Designing a minibinder against a Fusarium SSCRP

The target is a small secreted cysteine-rich protein (SSCRP) from Fusarium, and the sequence used may be just one domain of it. Its site is made mostly of strands and loops, with a short piece of helix, and mixes exposed nonpolar side chains with acidic ones.

Target sequence: MKFTALITSLALASSGLAAAIEKRTYDVVLYTCPVPAGQPPTPEAEMAKAYSYACIHSFGCQHSVAPVLVDREFIGDCLNCPMNIPQATDGCILVPQ

Starting binder, a helical design of 93 residues: MKKKLKELEKLFNKNQDELLEIIKETFGSLTSKEIKEFLSGKGAEESIKIKKKFVKKLRKKFPKAFEIREIKNHFLMLVMKLVIKFLKKKLKQ

Backbone model:
Amino acid sequence: MKFTALITSLALASSGLAAAIEKRTYDVVLYTCPVPAGQPPTPEAEMAKAYSYACIHSFGCQHSVAPVLVDREFIGDCLNCPMNIPQATDGCILVPQ
Amino acid sequence: MKKKLKELEKLFNKNQDELLEIIKETFGSLTSKEIKEFLSGKGAEESIKIKKKFVKKLRKKFPKAFEIREIKNHFLMLVMKLVIKFLKKKLKQ
Repeated sequence: MKFTALITSLALASSGLAAAIEKRTYDVVLYTCPVPAGQPPTPEAEMAKAYSYACIHSFGCQHSVAPVLVDREFIGDCLNCPMNIPQATDGCILVPQ
Repeated sequence: MKKKLKELEKLFNKNQDELLEIIKETFGSLTSKEIKEFLSGKGAEESIKIKKKFVKKLRKKFPKAFEIREIKNHFLMLVMKLVIKFLKKKLKQ
């Protein structure tokens, strides 16, 4: 595990090669981000930037699809994500696969 | 809640033809450039607009799927998987 993680940081595919790479990525992952009670929703365009950053830089996914506001939740997607993506981050929740 | 998720999955599987028609109505006229922008997170303003239109159509046709938060979120996950698959297939043509 730890030496595999070090090798992965040097050659991004190596850790995924040993254990996780033989497994598939998640093609589409949905994260929902509820608007806090009593607060106005963040503008959708601003949330699109936050989703893109989270998908790509925080979760290690390849791309993001811009979120839309549905019933006071932002519904957005991350594409081609590693299998070890977080269940929750920054008030957003992974929809179980 | 497990029982309701199973019922949702049956509804989703049973109505795939109708879901695909809604997908074609909403996304079928996108150009290859527009599809690439949608799938890459670029052109967010247009992507938001078309995704909002799509969700409106889904709610109109499947209002029961939107009654319970967890069911709605699972439904949208399943449907977005269809959308992404449709768009990727269209890019290859």

The binder meets the site mainly through helices 2, 3 and 5. All structures here are models, and every outcome is a prediction from a computed interface score. Each design is compared with the parent, the best design so far, and its substitutions are carried forward only if it ranks higher.

The first design changes Met80 to Lys in helix 5, and predicted affinity falls sharply. Methionine lies against the target's Asp77, and lysine keeps that contact while adding a salt bridge. However, the binder's Lys51, already paired with Asp77, loses its hydrogen bond to the backbone of target Ile75. A second positive charge may disturb an arrangement that is already satisfied.

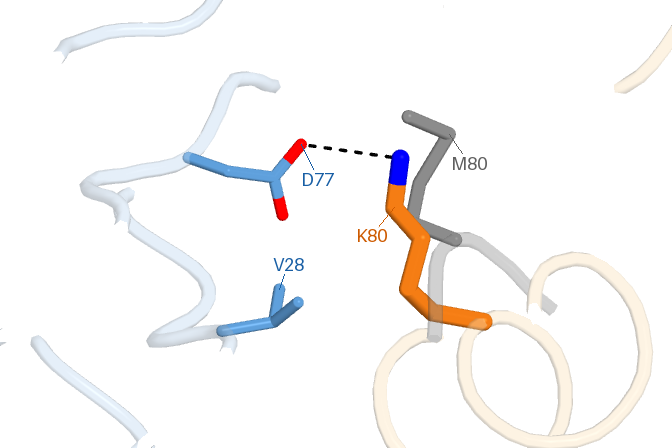
Met80 to Lys near target Val28 and Asp77, with the old side chain in gray, the new one in orange and target residues in blue. These views use one predicted model apiece and draw its polar contacts as dashes; some don't hold up in repeat predictions, and the text doesn't count them.

Lys72 to Leu, also in helix 5, ranks lower. The lysine forms a salt bridge with the target's Glu73, whereas leucine only grazes target Val70 and Ile75. So little nonpolar contact seems a poor return for the lost charge pair.

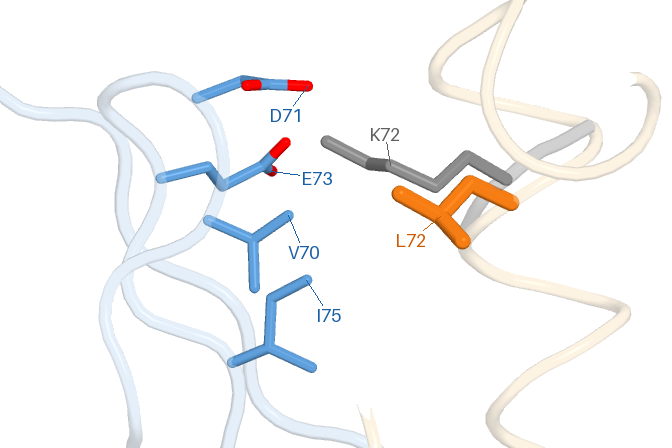
Lys72 to Leu beside target Val70, Asp71, Glu73 and Ile75.

A design combining Lys72 to Asn with Asn73 to Met is inferior by the score. Asn72 finds no stable partner. Met73 rests on the target's Thr32 and Val95 as asparagine does, but gives up the hydrogen bond to target Glu73. That carboxylate thus loses two partners, while some packing by helices 2 and 3 also slips.

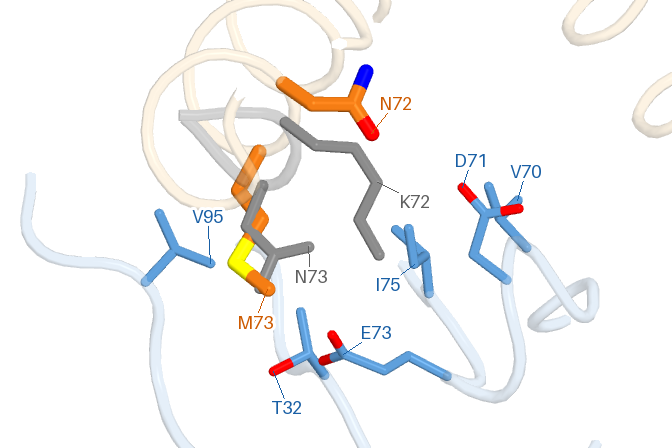
Lys72 to Asn and Asn73 to Met near target Thr32, Glu73 and Val95.

With Lys51 to His in helix 3 and Lys72 to Phe, the ranking is essentially unchanged, and the parent stays. Histidine keeps the hydrogen bond to the backbone of target Ala66 and the contact with Val68, but loses the links to Ile75 and Asp77. Phenylalanine gives up its position's salt bridge and settles on target Val70 and Ile75. The ring's fuller packing may offset the polar losses, though the two effects cannot be separated.

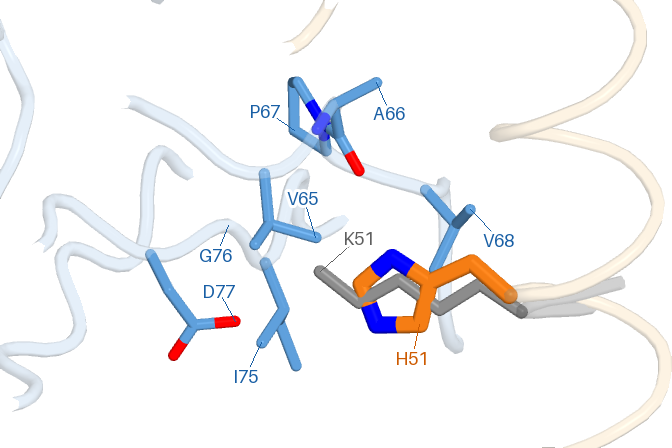
Lys51 to His among target Ala66, Val68, Ile75 and Asp77.

Ser40 to Thr, in helix 2, ranks higher and becomes the parent. Serine only brushes the target's His63 and Ser64, while threonine sits against His63. Its extra methyl group probably fills a small gap without sacrificing the hydroxyl.

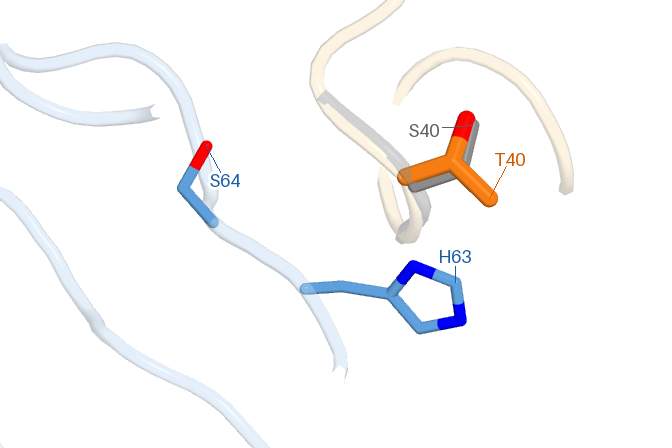
Ser40 to Thr beside target His63 and Ser64.

The next design makes Thr40 to Gln and Lys51 to Arg, and predicted affinity falls. Glutamine still contacts the target's His63. Arginine retains the Asp77 salt bridge and Ala66 hydrogen bond and touches target Gly76, but loses the bond to the Ile75 backbone. Its broad guanidinium group may fit less well than lysine's compact tip, although the glutamine could share the blame.

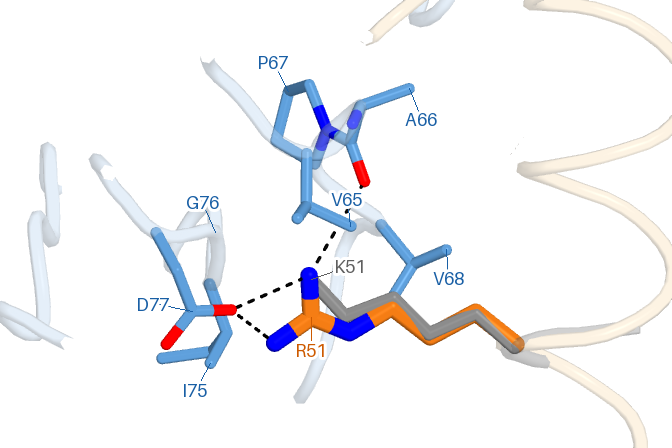
Lys51 to Arg among target Ala66, Val68, Ile75, Gly76 and Asp77.

Lys72 to His together with Asn73 to Glu ranks far lower. Histidine loses the salt bridge and scarcely reaches target Ile75. The new glutamate hydrogen bonds to target Thr32 and touches Val95, but it places a negative charge near the target's own Glu73, where asparagine offers a hydrogen bond. Attraction has probably turned to repulsion.

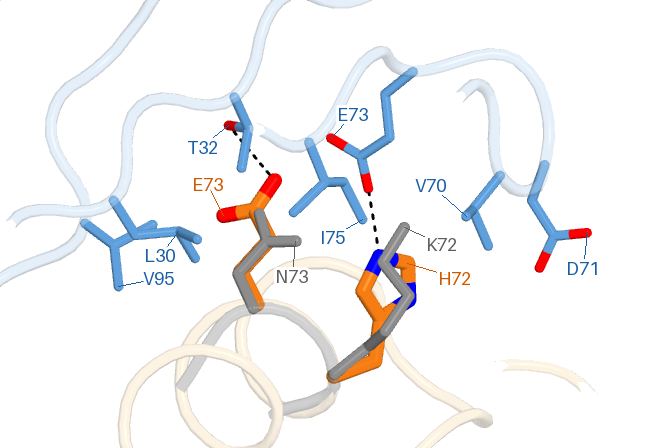
Lys72 to His and Asn73 to Glu near target Thr32, Glu73, Ile75 and Val95.

Farther along helix 5, Lys81 to Ser with Ile84 to Val is inferior by the score. Serine loses lysine's hydrogen bond to the target's Gln97 and most of its contact with Val28. Valine still touches target Val28 but no longer reaches Leu79. Both side chains are shorter, and this end of the interface thins out.

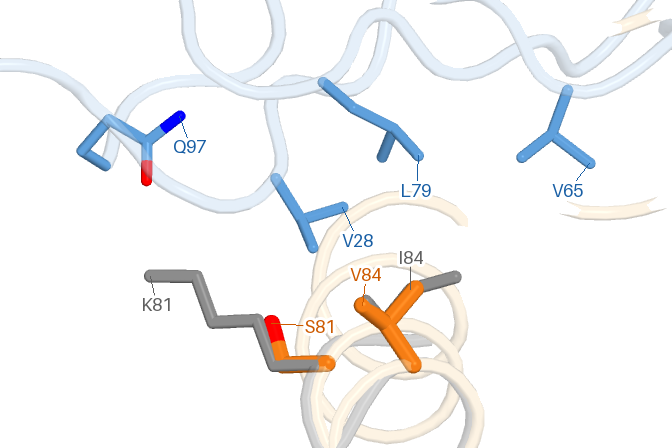
Lys81 to Ser and Ile84 to Val near target Val28, Leu79 and Gln97.

When Lys51 to Ala is paired with Lys52 to Leu, predicted affinity falls steeply. The model cannot place this binder reliably, so its new contacts are unknown. In the parent, these helix 3 lysines bridge to the target's Asp77 and Glu44 respectively, and Lys51 also bonds to the target backbone. Neither replacement side chain can do so, which plausibly removes an anchor.

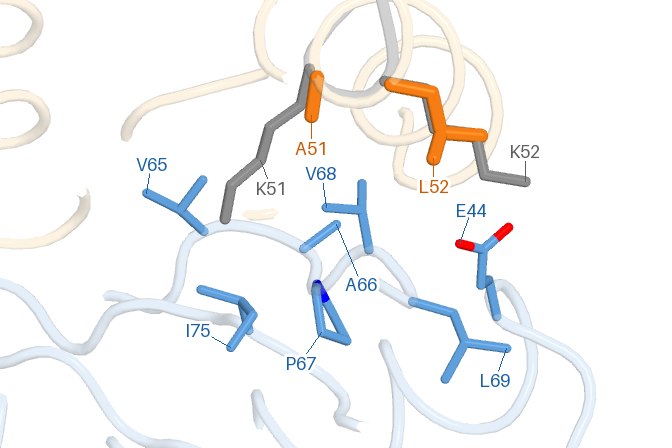
Lys51 to Ala and Lys52 to Leu, laid onto the parent's pose near target Glu44, Ala66, Val68 and Ile75.

Lys72 to Glu, on its own, is far inferior by the score. Again the binder's position is uncertain. Reversing the charge removes the salt bridge to the target's Glu73 and would put a carboxylate near both that residue and Asp71, so repulsion is a likely cause.

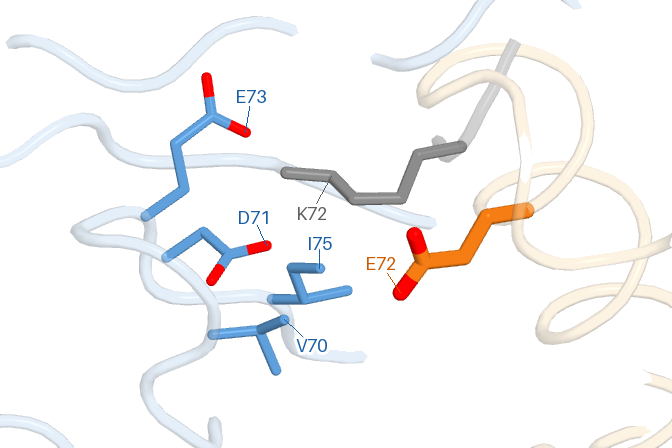
Lys72 to Glu with target Val70, Asp71, Glu73 and Ile75.

Ile48 to Leu, in helix 3, ranks lower. Both isomers lie against the target's Glu44, Ala66 and Val68, so the local contacts do not explain the result. The only loss is in another helix, where the binder's Lys81 lets go of target Gln97.

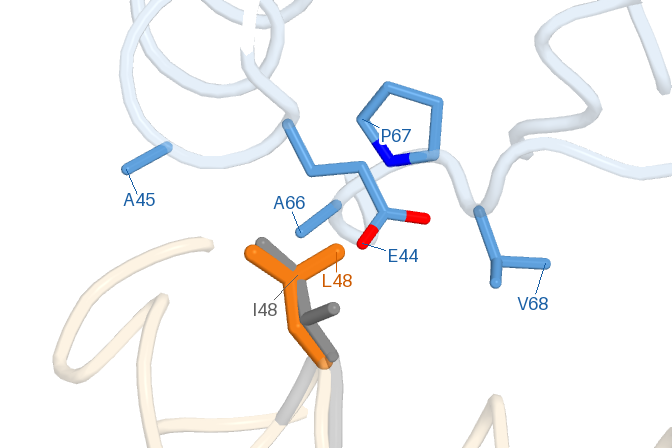
Ile48 to Leu against target Glu44, Ala66 and Val68.

Predicted affinity rises with Val55 to Ile and Met77 to Leu, and both pass into the parent. In helix 3, isoleucine covers the target's Val70 as valine does, with one more carbon. In helix 5, leucine keeps methionine's contacts with target Leu30, Val95 and Gln97 and exchanges Pro96 for Val29. Snugger nonpolar packing is a reasonable explanation, but neither substitution is tested alone.

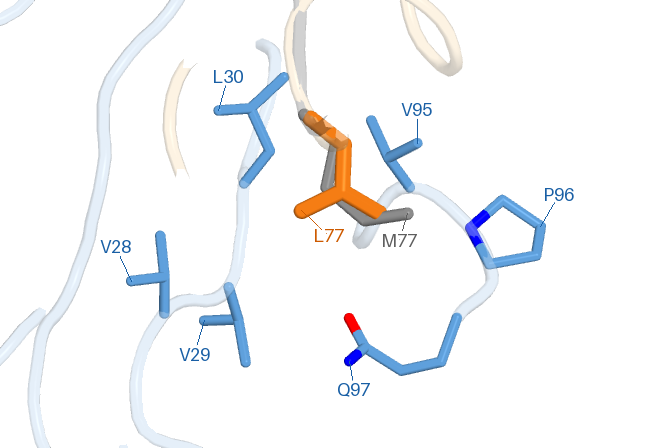
Met77 to Leu among target Val29, Leu30, Val95, Pro96 and Gln97.

A design with Lys72 to Arg and Ile84 to Val ranks about level and is not kept. Arginine bridges to both Asp71 and Glu73 of the target, where lysine reaches only Glu73. Valine again loses target Leu79. A gain and a loss may cancel, or both may be small.

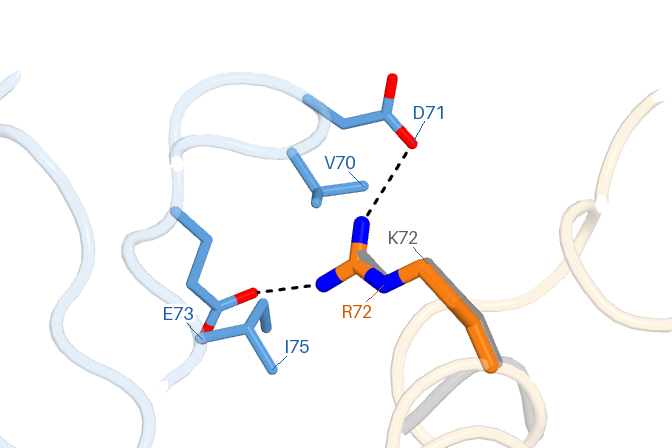
Lys72 to Arg beside target Asp71 and Glu73.

For Lys51 to Arg with Leu77 to Arg, predicted affinity falls. Arg51 holds the salt bridge to target Asp77 but loses the backbone hydrogen bonds to both Ala66 and Ile75. Arg77 gains a bond to the backbone of target Pro96, yet leaves Val29 and brings charge onto a largely nonpolar patch. Either could be responsible.

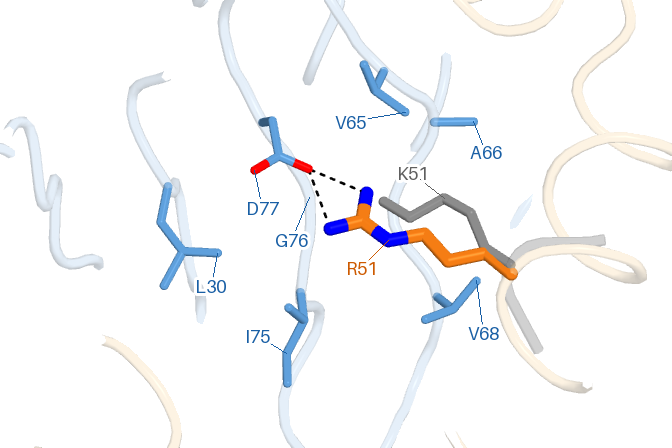
Lys51 to Arg among target Ala66, Val68, Ile75 and Asp77.

Phe38 to Trp in helix 2, combined with Leu77 to Asn, ranks much lower. Tryptophan rests on the target's Val65 just as phenylalanine does. The small, polar asparagine keeps target Leu30 but loses Val29, Val95 and Gln97. That makes it the more obvious suspect, though the bulkier ring may contribute, since the binder's Thr40 also leaves target His63 and its Lys51 loses the Ala66 bond.

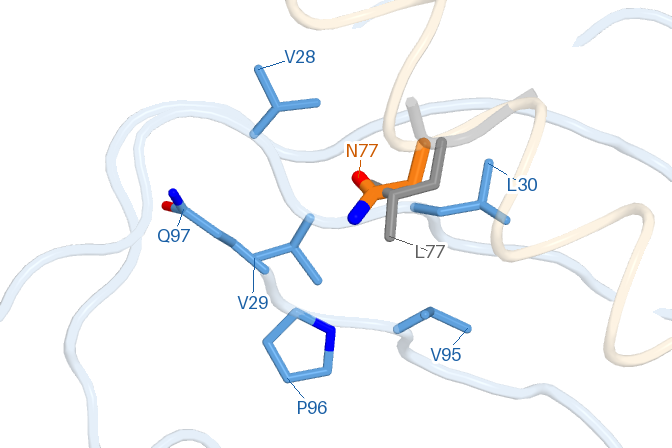
Leu77 to Asn near target Val29, Leu30, Val95 and Gln97.

Lys52 to Arg with Lys88 to Arg is superior by the score, and this design becomes the parent. Arg52 preserves the salt bridge to the target's Glu44 and the contact with Val68, which the binder's Ile55 now touches too. Late in helix 5, Arg88 hydrogen bonds to target Asn80, a residue that lysine hardly reaches. Arginine's length and extra donors may help, but the credit belongs to the pair.

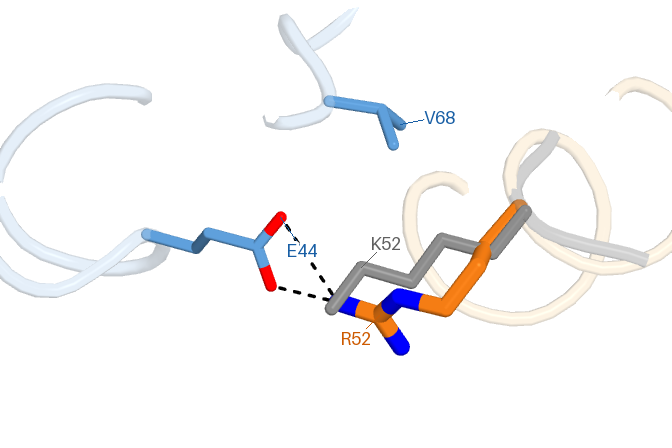
Lys52 to Arg beside target Glu44 and Val68.

Lys72 to Glu together with Leu76 to Phe ranks lower. Glutamate loses the bridge to target Glu73 and sits close to the like charge of Asp71. Phenylalanine adds target Leu30 to leucine's contact with Ile75, while the binder's Ile55 comes off Val70. The charge reversal probably drives the drop, given its earlier result, so the value of Phe76 remains open.

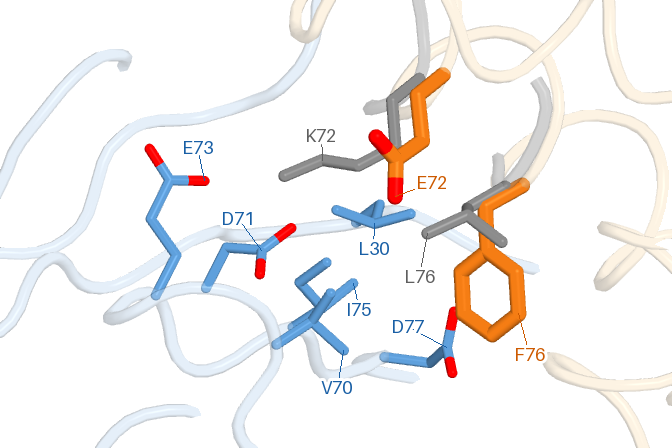
Lys72 to Glu and Leu76 to Phe near target Leu30, Asp71, Glu73 and Ile75.

The best design overall carries Ser40 to Thr, Lys52 to Arg, Val55 to Ile, Met77 to Leu and Lys88 to Arg. It ranks far higher than the starting binder, and its interface is modeled with confidence.

Final sequence: MKKKLKELEKLFNKNQDELLEIIKETFGSLTSKEIKEFLTGKGAEESIKIKRKFIKKLRKKFPKAFEIREIKNHFLLLVMKLVIKFLRKKLKQ

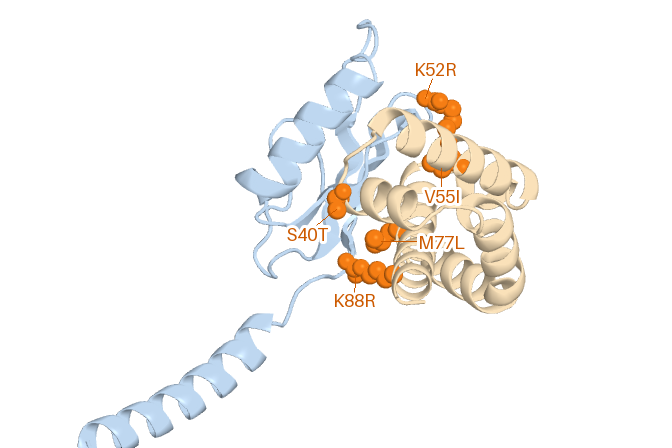
The final complex, with the target in pale blue, the binder in pale orange and side chains that differ from the start as orange spheres.

The predictions favor a binder that meets this target's acids with well-placed positive charges. Lys51 pairs with target Asp77 and bonds to the Ala66 and Ile75 backbone, Arg52 pairs with Glu44, and Lys72 with Glu73. The binder's Arg59 and Arg69, never varied, add bridges to target Asp71 and Glu73. At binder position 72, Arg and Phe both appear tolerable, though each is seen only alongside another substitution.

On the nonpolar patches, the models prefer aliphatic side chains: Ile48 and Ile55 over target Val68 and Val70, Leu77 over Leu30 and Val95, and Ile84 over Val28 and Leu79. At the edges, Thr40 suits target His63, while long hydrogen bond donors at binder positions 81 and 88 reach target Gln97 and Asn80.

The predictions argue against acids at binder positions 72 and 73, Leu in place of Ile48 or Lys72, and removing the charges at 51 and 52 together. Designs with Arg at 51, or a polar or charged residue at 77, also rank lower, always as part of a pair. Position 80 is better left as Met than Lys, since even a new salt bridge can come with a large fall in predicted affinity.